The target is a gamma-glutamylcyclotransferase family protein from Aquipuribacter, or possibly one domain of it. The binding site takes in a strand near its N-terminus, another stretch of strand later in the chain, and the neighboring loops and short helices.

Target sequence: MTGTLLVPVAGRRTPLLLAVYGTLRRGCRNAGVLAGCRHLGDGEVAGTLHEVSVPREQLGYGYPLLVLDDAPGPAGAGGRVRVEVYGVDDPATLLALDELEDYDPDDPSGSEYVRVVVPLLSGWPGAPEQVQVYVHAGEPSRRGPVLPGGDWYLHAGERA

The starting design is a 64-residue minibinder: LRSLDARVTRRNGVYYAEPVDRPPAIRNMVFRGVRMPDGSVRITAYDKDDPFDLITYLALEVPQ

Co-folded model of the target and the binder:
């Protein structure tokens, strides 16, 4: 049963515009992966942050999961998440990011996160209309409590 | 660029597309999408060996 037709609407060659909301943000434990990338600005994406359900004392750190809201309604009505946007044009850096996020493009059902293109909300003058972001695609049971306010800095603590 | 017949599934707000056929031009491509604010489903595709060259598709007749 083939029910869907994909109709091409655009092709673009561009640096990857990556929006990060968690441990890759400035001052957080994985920020070094983006050390060679230019920070372009800040904004928001639609969705909700959850903390991973494994307790911090067991992992030694916490990290957030971005869950998309695809309910009908205006973008961001179900929640907004604070992001930093970087330009990524180095293939080795992108590979490191995908490895960090446990994203395997060949095995989407086995990936904890997947990288998708979403609208950028509340950007800066000249900001891109769309960015890429890693969203939680793994088991729903890994999604712990909602992180109110949609900003990892409000919740990261000393072990960001 | 040509239209593609695909099977599409949705899980956790992410749309996963698998073309019915993969001729050489798309053999290594990854297809992932989200629902846009206007209600349409947009599938972005890239070759795993050239992830900076993006193709965007409008997905028609997407299953629930």
């Amino acid at each position: 049963m083939t029910g869907t037709l994909l109709v091409p609407v655009a092709g673009r060659r561009t640096p990857l515009l990556l929006a990060v909301y968690g441990t890759l943000r400035r001052g957080c434990r994985n920020a070094g992966v983006l050390a060679g990338c230019r920070h372009l600005g800040d904004g928001e994406v639609a969705g909700t942050l959850h903390e991973v359900s494994v307790p911090r004392e067991q992992l030694g750190y916490g990290y957030p999961l971005l869950v998309l809201d695809d309910a009908p309604g205006p973008a961001g009505a179900g929640g907004r998440v604070r992001v930093e946007v970087y330009g990524v044009d180095d293939p080795a850096t992108l590979l490191a990011l995908d490895e960090l996020e446990d994203y395997d493009p060949d095995d989407p059902s086995g990936s904890e996160y997947v990288r998708v293109v979403v609208p950028l909300l509340s950007g800066w003058p000249g900001a891109p209309e769309q960015v890429q972001v890693y969203v939680h695609a793994g088991e729903p049971s890994r999604r712990g409590p909602v992180l109110p306010g949609g900003d990892w800095y409000l919740h990261a603590g000393e072990r960001a | 660029l040509r239209s593609l017949d695909a099977r599409v599934t949705r899980r956790n707000g992410v749309y996963y597309a698998e073309p019915v056929d993969r001729p050489p031009a798309i053999r290594n491509m990854v297809f992932r999408g989200v629902r846009m604010p206007d209600g349409s489903v947009r599938i972005t595709a890239y070759d795993k060996d050239d992830p900076f060259d993006l193709i965007t598709y409008l997905a028609l007749e997407v299953p629930q």

All structures and effects on binding here are computed estimates, and none has been tested by experiment. Each candidate changes the binder and is compared with the best design so far, initially the starting one.

## Candidate 1: strands 3 and 4

Problem: Does F31D+R42K leave the binder's predicted affinity intact?

Solution: No, predicted affinity drops, and the pair is discarded. Binder Phe31 rests against target Leu6, whereas aspartate only grazes target Val117. Position 42 has little contact with either side chain. Replacing a hydrophobic ring with a charge is a plausible cause, though the changes are not tested separately.

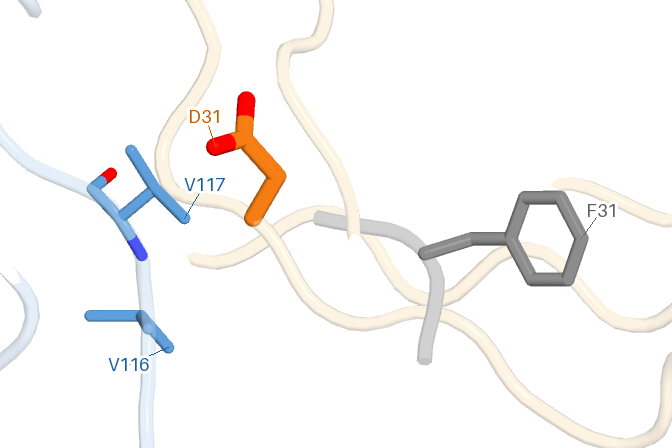
F31D near target Val116 and Val117, with the old binder laid onto the new pose, the old side chain gray, the new one orange and target residues blue. Dashes in these pictures mark polar contacts in a single prediction; the text counts only contacts that most of the models share.

## Candidate 2: position 56

Problem: Is T56E a gain or a loss for predicted binding?

Solution: Seemingly neither, so threonine stays. Glutamate gives up the side-chain contact with target Val9 but preserves the backbone hydrogen bonds to target Val9 and Ala10. This position probably contributes mostly through its backbone.

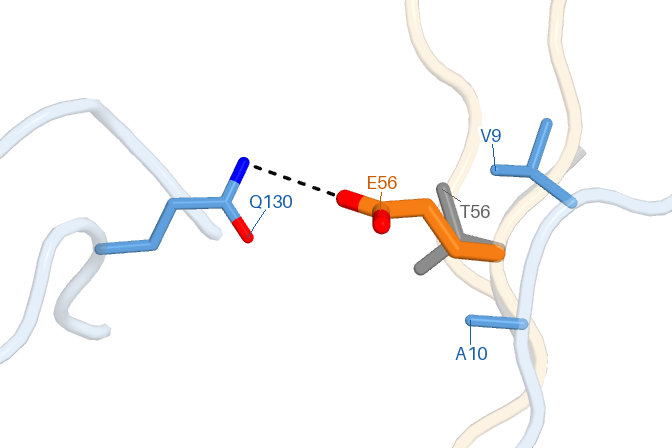
T56E with target Val9, Ala10 and Gln130.

## Candidate 3: positions 2 and 34

Problem: R2F+V34M would impair recognition of the target. True?

Solution: True, recognition is predicted to suffer, and neither change is kept. Binder residue 2 only brushes target Pro8, before and after. Binder Val34 sits against target Val116 and Val118, while the longer methionine trades Val116 for Pro119. That shift may be the cost, but this pair cannot establish it.

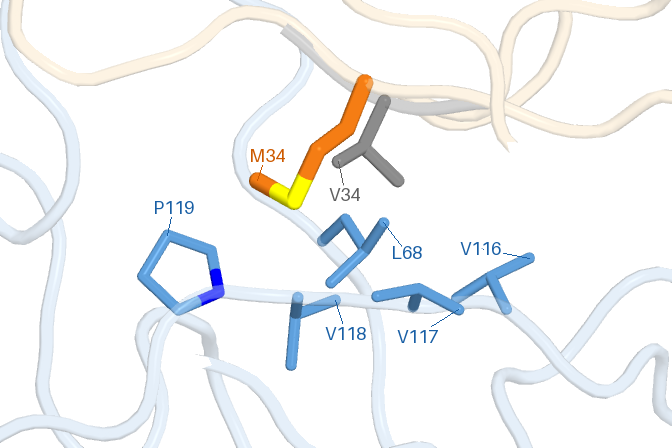
V34M with target Leu68, Val116, Val118 and Pro119.

## Candidate 4: position 10

Problem: Does modeled affinity survive R10H?

Solution: Yes, it is about the same, and arginine stays. Binder Arg10's salt bridge with target Asp70 becomes a hydrogen bond from histidine. A polar partner appears sufficient here, although new contacts from binder Arg11 and Asn12 may compensate.

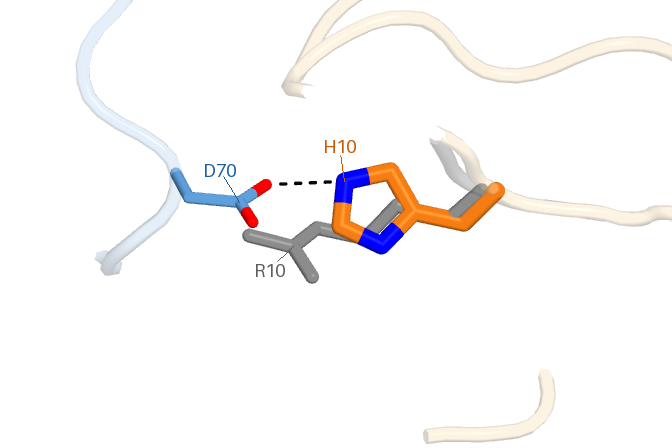
R10H with target Asp70.

## Candidate 5: position 20

Problem: Would you call V20H a gain or a loss for predicted binding?

Solution: Seemingly a loss, so it is dropped. Binder Val20, in a loop, has no lasting contact with the target, and histidine scarcely reaches target Gly3. Elsewhere, binder Ile43 leaves target Leu6, and binder Glu61 loses its hydrogen bond to target Thr4. The contacts at position 20 itself do not explain the result.

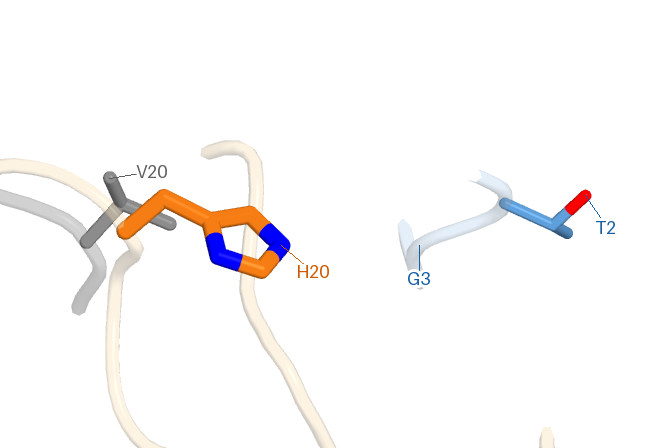
V20H near target Thr2 and Gly3.

## Candidate 6: strands 2 and 5

Problem: A17V+L60F would weaken recognition. True?

Solution: True in the model, and the pair is set aside. Binder residue 17 stays at the fringe of target Leu6. Binder Leu60 lies against target Leu5 and Val7, whereas phenylalanine keeps the backbone hydrogen bond to Leu5 but rests only on Val7. The ring may fit less well, though either change could be responsible.

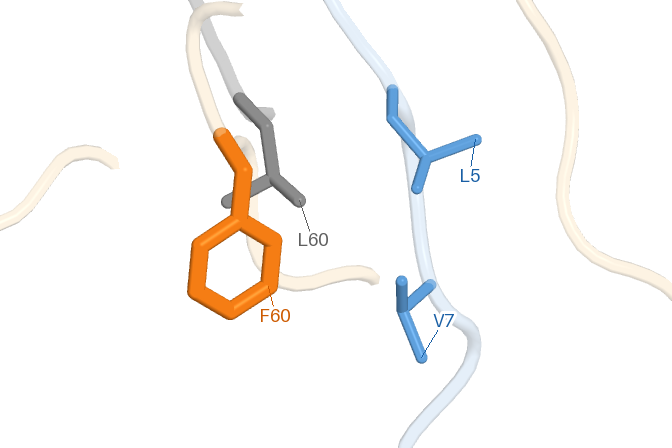
L60F with target Leu5 and Val7.

## Candidate 7: positions 7 and 16

Problem: Does R7S+Y16F leave predicted affinity where it was?

Solution: No, predicted affinity increases, and this becomes the best design so far. Binder Arg7 only skims target Met1, and serine makes no stable contact. At binder position 16, tyrosine touches target Pro108, while phenylalanine reaches Ser109 and Val114 as well. Binder Arg11 also gains hydrogen bonds to the backbone of target Ser109 and Ser111.

Removing the hydroxyl may let the ring settle into a largely nonpolar patch, but the credit belongs to the pair.

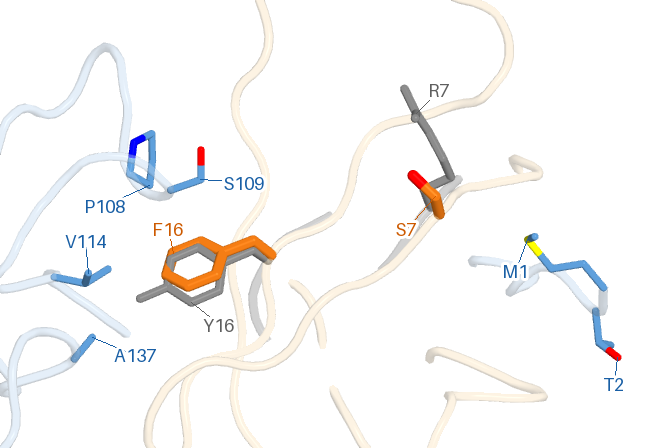
Y16F and R7S with target Met1, Pro108, Ser109 and Val114.

## Candidate 8: positions 11 and 60

Problem: Is R11P+L60P a gain or a loss for modeled binding?

Solution: Seemingly a large loss, and it is discarded. The model cannot place this binder reliably, so its contacts are unknown. Previously, binder Arg11 hydrogen-bonds to the backbone of target Ser109, Ser111 and Ala137, and binder Leu60 pairs with target Leu5. Proline lacks a backbone NH and fits strands poorly, so either change could be disruptive.

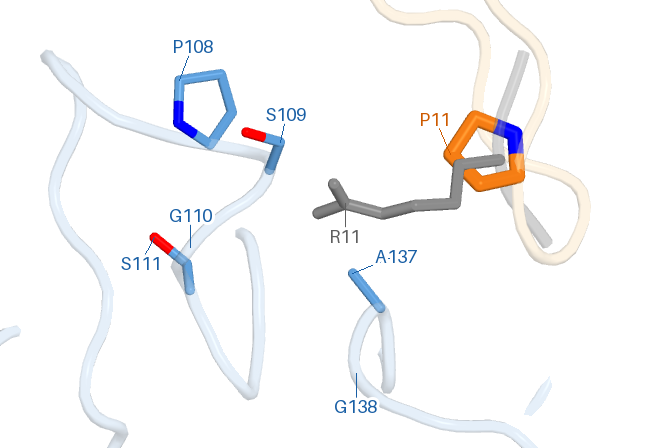
R11P with target Ser109, Ser111 and Ala137.

## Candidate 9: positions 3 and 54

Problem: S3D+L54W would impair recognition. True?

Solution: True, predicted recognition declines, and neither change is kept. Binder Ser3 touches target Leu5, and aspartate adds Val7, putting a charge beside hydrophobic side chains. Binder Leu54 has only glancing contact with target Arg12, Val117 and Gln132. Tryptophan forms a backbone hydrogen bond with Arg12, but its large ring finds no steady packing. Either change could carry the cost.

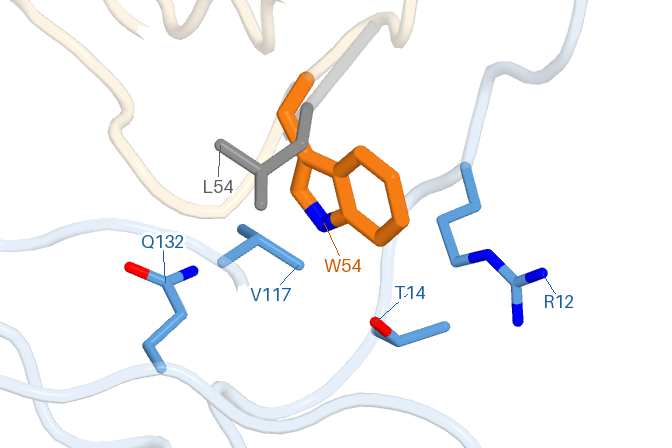
L54W with target Arg12, Thr14, Val117 and Gln132.

## Candidate 10: position 35

Problem: Does predicted affinity hold up under R35H?

Solution: No, it falls, so arginine stays. Binder Arg35 forms a salt bridge with target Asp70. Histidine, shorter and mostly neutral, leans on target Pro72 instead. The lost charge pair is a likely cause, though binder Arg11 also loses hydrogen bonds.

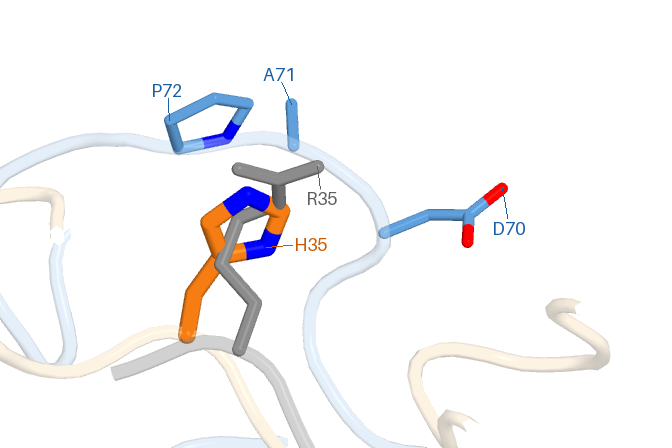
R35H with target Asp70, Ala71 and Pro72.

## Candidate 11: positions 31 and 53

Problem: Is F31L+D53E a gain or a loss for computed binding?

Solution: Seemingly a loss, and the pair is dropped. Both changes are conservative, yet each loosens a contact. Leucine hardly reaches target Leu6, which binder Phe31 rests on, and glutamate fails to keep binder Asp53's salt bridge with target Arg13. Shape and length may matter as much as chemical class, though the effects cannot be separated.

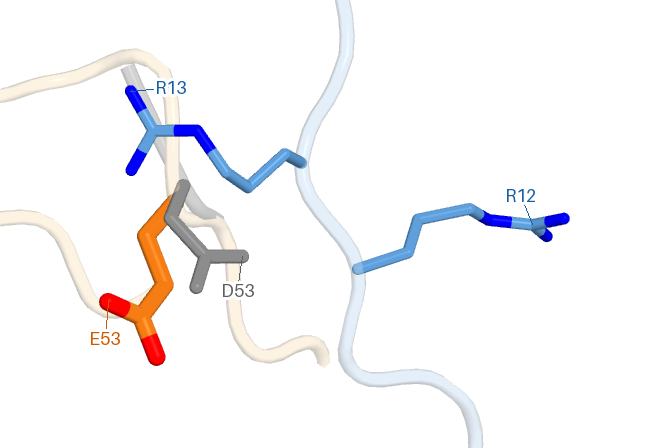
D53E with target Arg12 and Arg13.

## Candidate 12: position 60

Problem: L60R would harm recognition. True?

Solution: True, the predicted harm is large, and leucine stays. Arginine retains the backbone hydrogen bond to target Leu5 and the contact with target Val7 but, like phenylalanine earlier, stops packing against Leu5. This hydrophobic spot probably suits leucine's shape and offers a charge little in return.

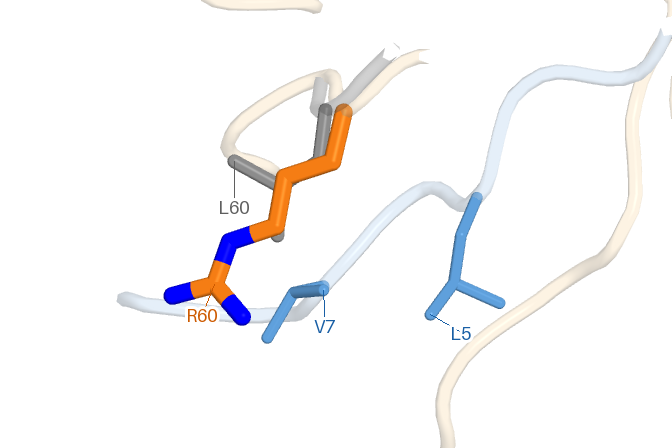
L60R with target Leu5 and Val7.

## Candidate 13: positions 36 and 59

Problem: Does M36W+A59T preserve modeled affinity?

Solution: No, it drops, and the pair is set aside. Binder Met36 touches target Pro119, and tryptophan spreads onto Val117, Val118 and Gln130 too. At binder position 59, threonine meets target Leu5, which alanine only grazes.

However, binder strand 1 slips: its Leu4 pairs with target Leu5 instead of Leu6, and its Ala6 loses target Thr4. The altered strand pairing may outweigh the extra packing.

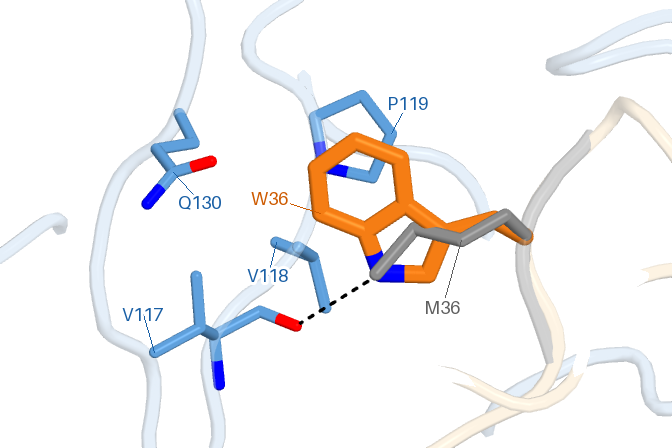
M36W with target Val117, Val118, Pro119 and Gln130.

## Candidate 14: position 54

Problem: Would you call L54I a gain or a loss for predicted binding?

Solution: Seemingly a large loss, so it is discarded. Where leucine makes only faint contacts, isoleucine forms a backbone hydrogen bond with target Arg12. Farther away, binder Arg11 loses its bond to target Ser111, and binder Tyr15 its bond to target Asp70. The contacts do not readily explain so large an effect from so small a change.

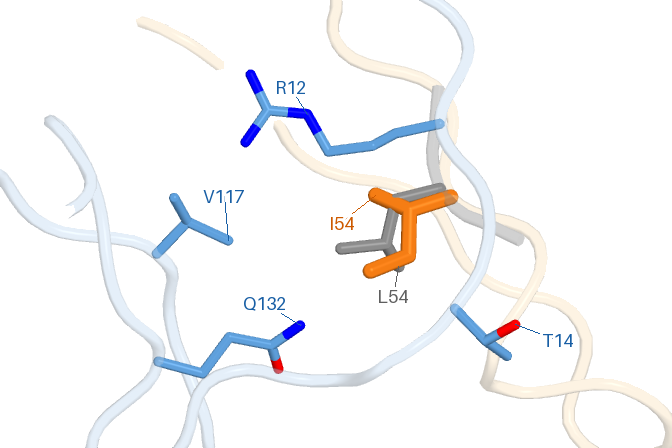
L54I with target Arg12, Thr14, Val117 and Gln132.

## Candidate 15: position 48

Problem: K48R would impair recognition. True?

Solution: True, the prediction worsens, and lysine stays. Both side chains reach from a binder loop to target Asp106, and arginine even adds a salt bridge. Meanwhile, binder Arg11 and Tyr15 again lose hydrogen bonds. An attractive local contact does not guarantee a better predicted interface.

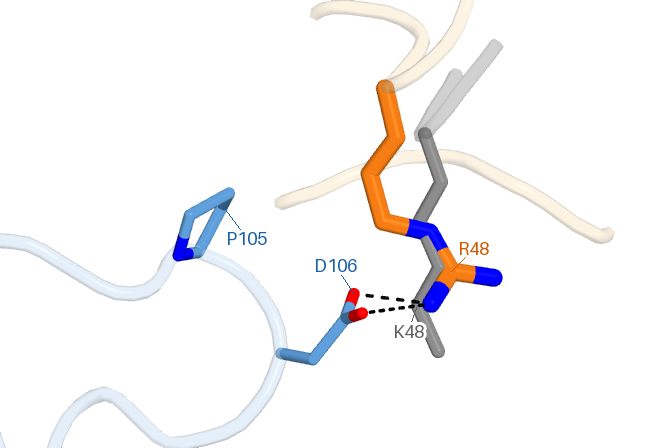
K48R with target Pro105 and Asp106.

## Candidate 16: position 58

Problem: Is predicted affinity intact after L58T?

Solution: Yes, it is about level, and leucine stays. Either residue makes the backbone hydrogen bond to target Val7, and threonine is well suited to strands. Some nearby contacts go, including binder Leu60's packing on target Leu5, while binder Val62 gains a backbone bond to target Gly3. As at position 56, the backbone seems to matter most.

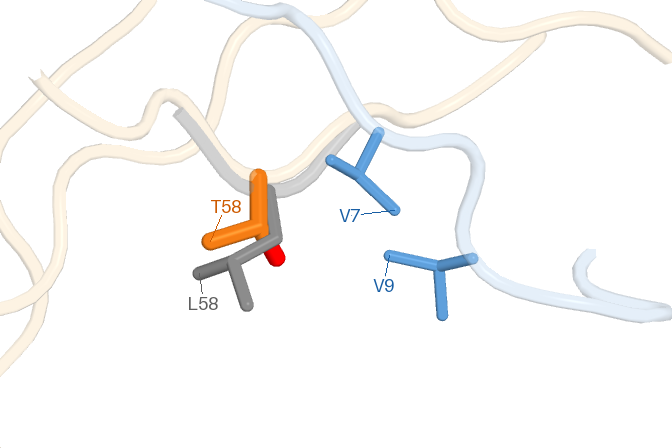
L58T with target Val7 and Val9.

## Candidate 17: position 34

Problem: Is V34M on its own a gain or a loss for modeled binding?

Solution: Seemingly a large loss, and valine stays. In the best design so far, binder Val34 nestles against target Leu68 and Val116. Methionine abandons both for Val118 and Pro119, much as in candidate 3. With the change now isolated, the likely reading is that a short, branched side chain fits this patch better than a long, flexible one.

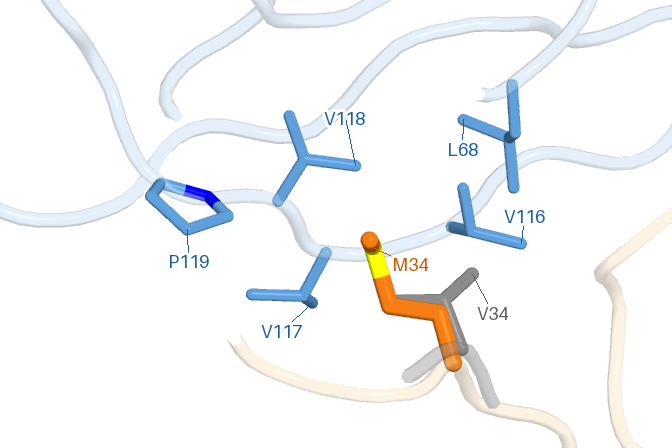
V34M with target Leu68, Val116, Val118 and Pro119.

## Candidate 18: position 54

Problem: L54E would impair recognition. True?

Solution: Not true; recognition is predicted to improve, and this becomes the best design so far. Glutamate hydrogen-bonds to target Gln132, which leucine merely brushes. Binder Lys48 also gains a salt bridge with target Asp106. Since leucine, isoleucine and tryptophan all lack firm packing here, the position probably suits a polar side chain that can reach Gln132.

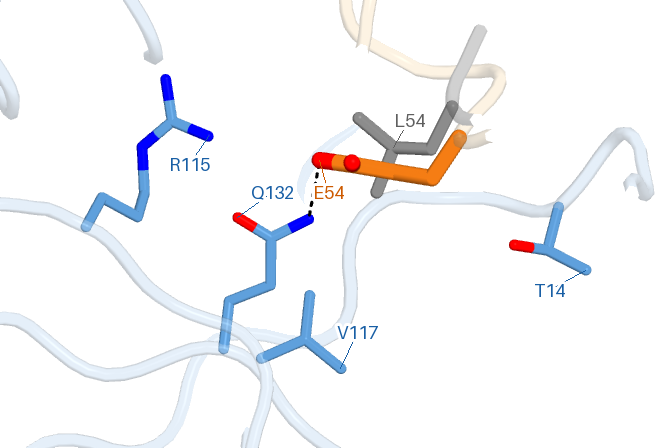
L54E with target Thr14, Arg115, Val117 and Gln132.

## Candidate 19: positions 32 and 52

Problem: Does R32L+F52L leave predicted affinity intact?

Solution: No, it drops, and neither change is kept. Binder Arg32 lies on target Val114 and hydrogen-bonds to the backbone of target Arg115, despite their like charges. Leucine removes both the repulsion and the bond, touching target Tyr103, Pro108 and Val114.

Binder Phe52 covers target Leu16, Val88, Asp89, Asp90, Pro91 and Leu94, whereas leucine keeps only Leu16, Asp89 and Pro91. An underfilled pocket is a plausible cause, though position 32 may contribute.

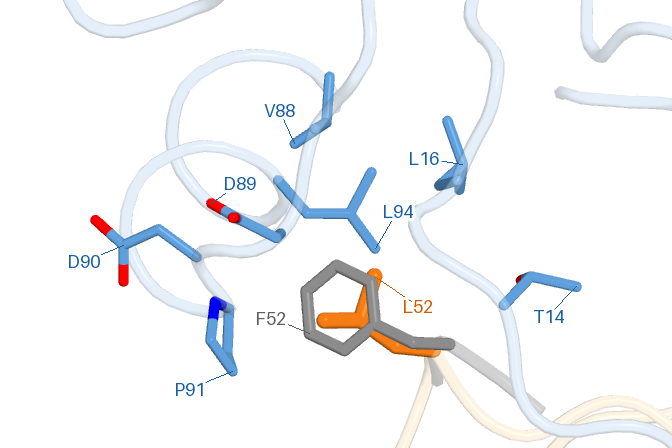
F52L with target Leu16, Val88, Asp89, Asp90, Pro91 and Leu94.

## What the target wants

The best design overall carries R7S+Y16F+L54E. Its predicted binding is far better than the starting design's, and its interface is modeled with confidence.

Final sequence: LRSLDASVTRRNGVYFAEPVDRPPAIRNMVFRGVRMPDGSVRITAYDKDDPFDEITYLALEVPQ

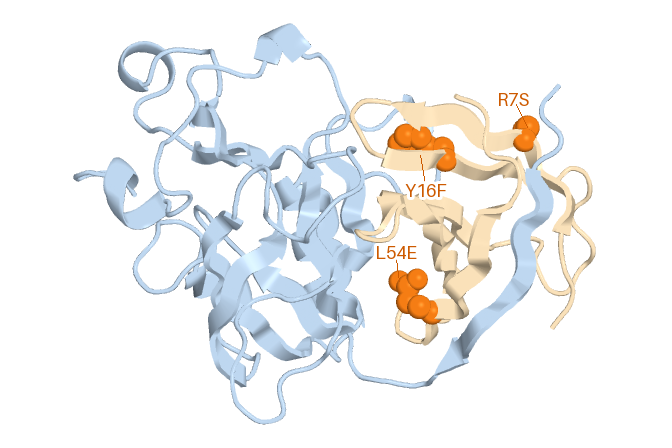
The final complex, with the target pale blue, the binder pale orange and side chains that differ from the start as orange spheres.

The predictions favor preserving the backbone pairing between the target's N-terminal strand and binder residues 4, 6, 56, 58 and 60. Positions 56 and 58 each tolerate the polar replacement tried, while position 60 fares best with leucine against target Leu5 and Val7.

They also favor hydrophobic side chains of the proper shape, most clearly binder Val34 on target Leu68 and Val116. Paired changes suggest the same for binder Phe16 at target Pro108 and Val114, Phe31 at target Leu6, and Phe52 in the pocket around target Leu16 and Leu94.

Among polar contacts, the models favor binder Glu54 at target Gln132, Arg35 at target Asp70 and Lys48 at target Asp106. Binder Arg11 bonds to the target backbone at Ser109 and Ala137, and position 10 accepts arginine or histidine.

The predictions argue against proline in the binder's contacting strands, arginine at 48 or 60, methionine at 34, isoleucine at 54, histidine at 20 or 35, and added bulk that comes with a shift in strand pairing.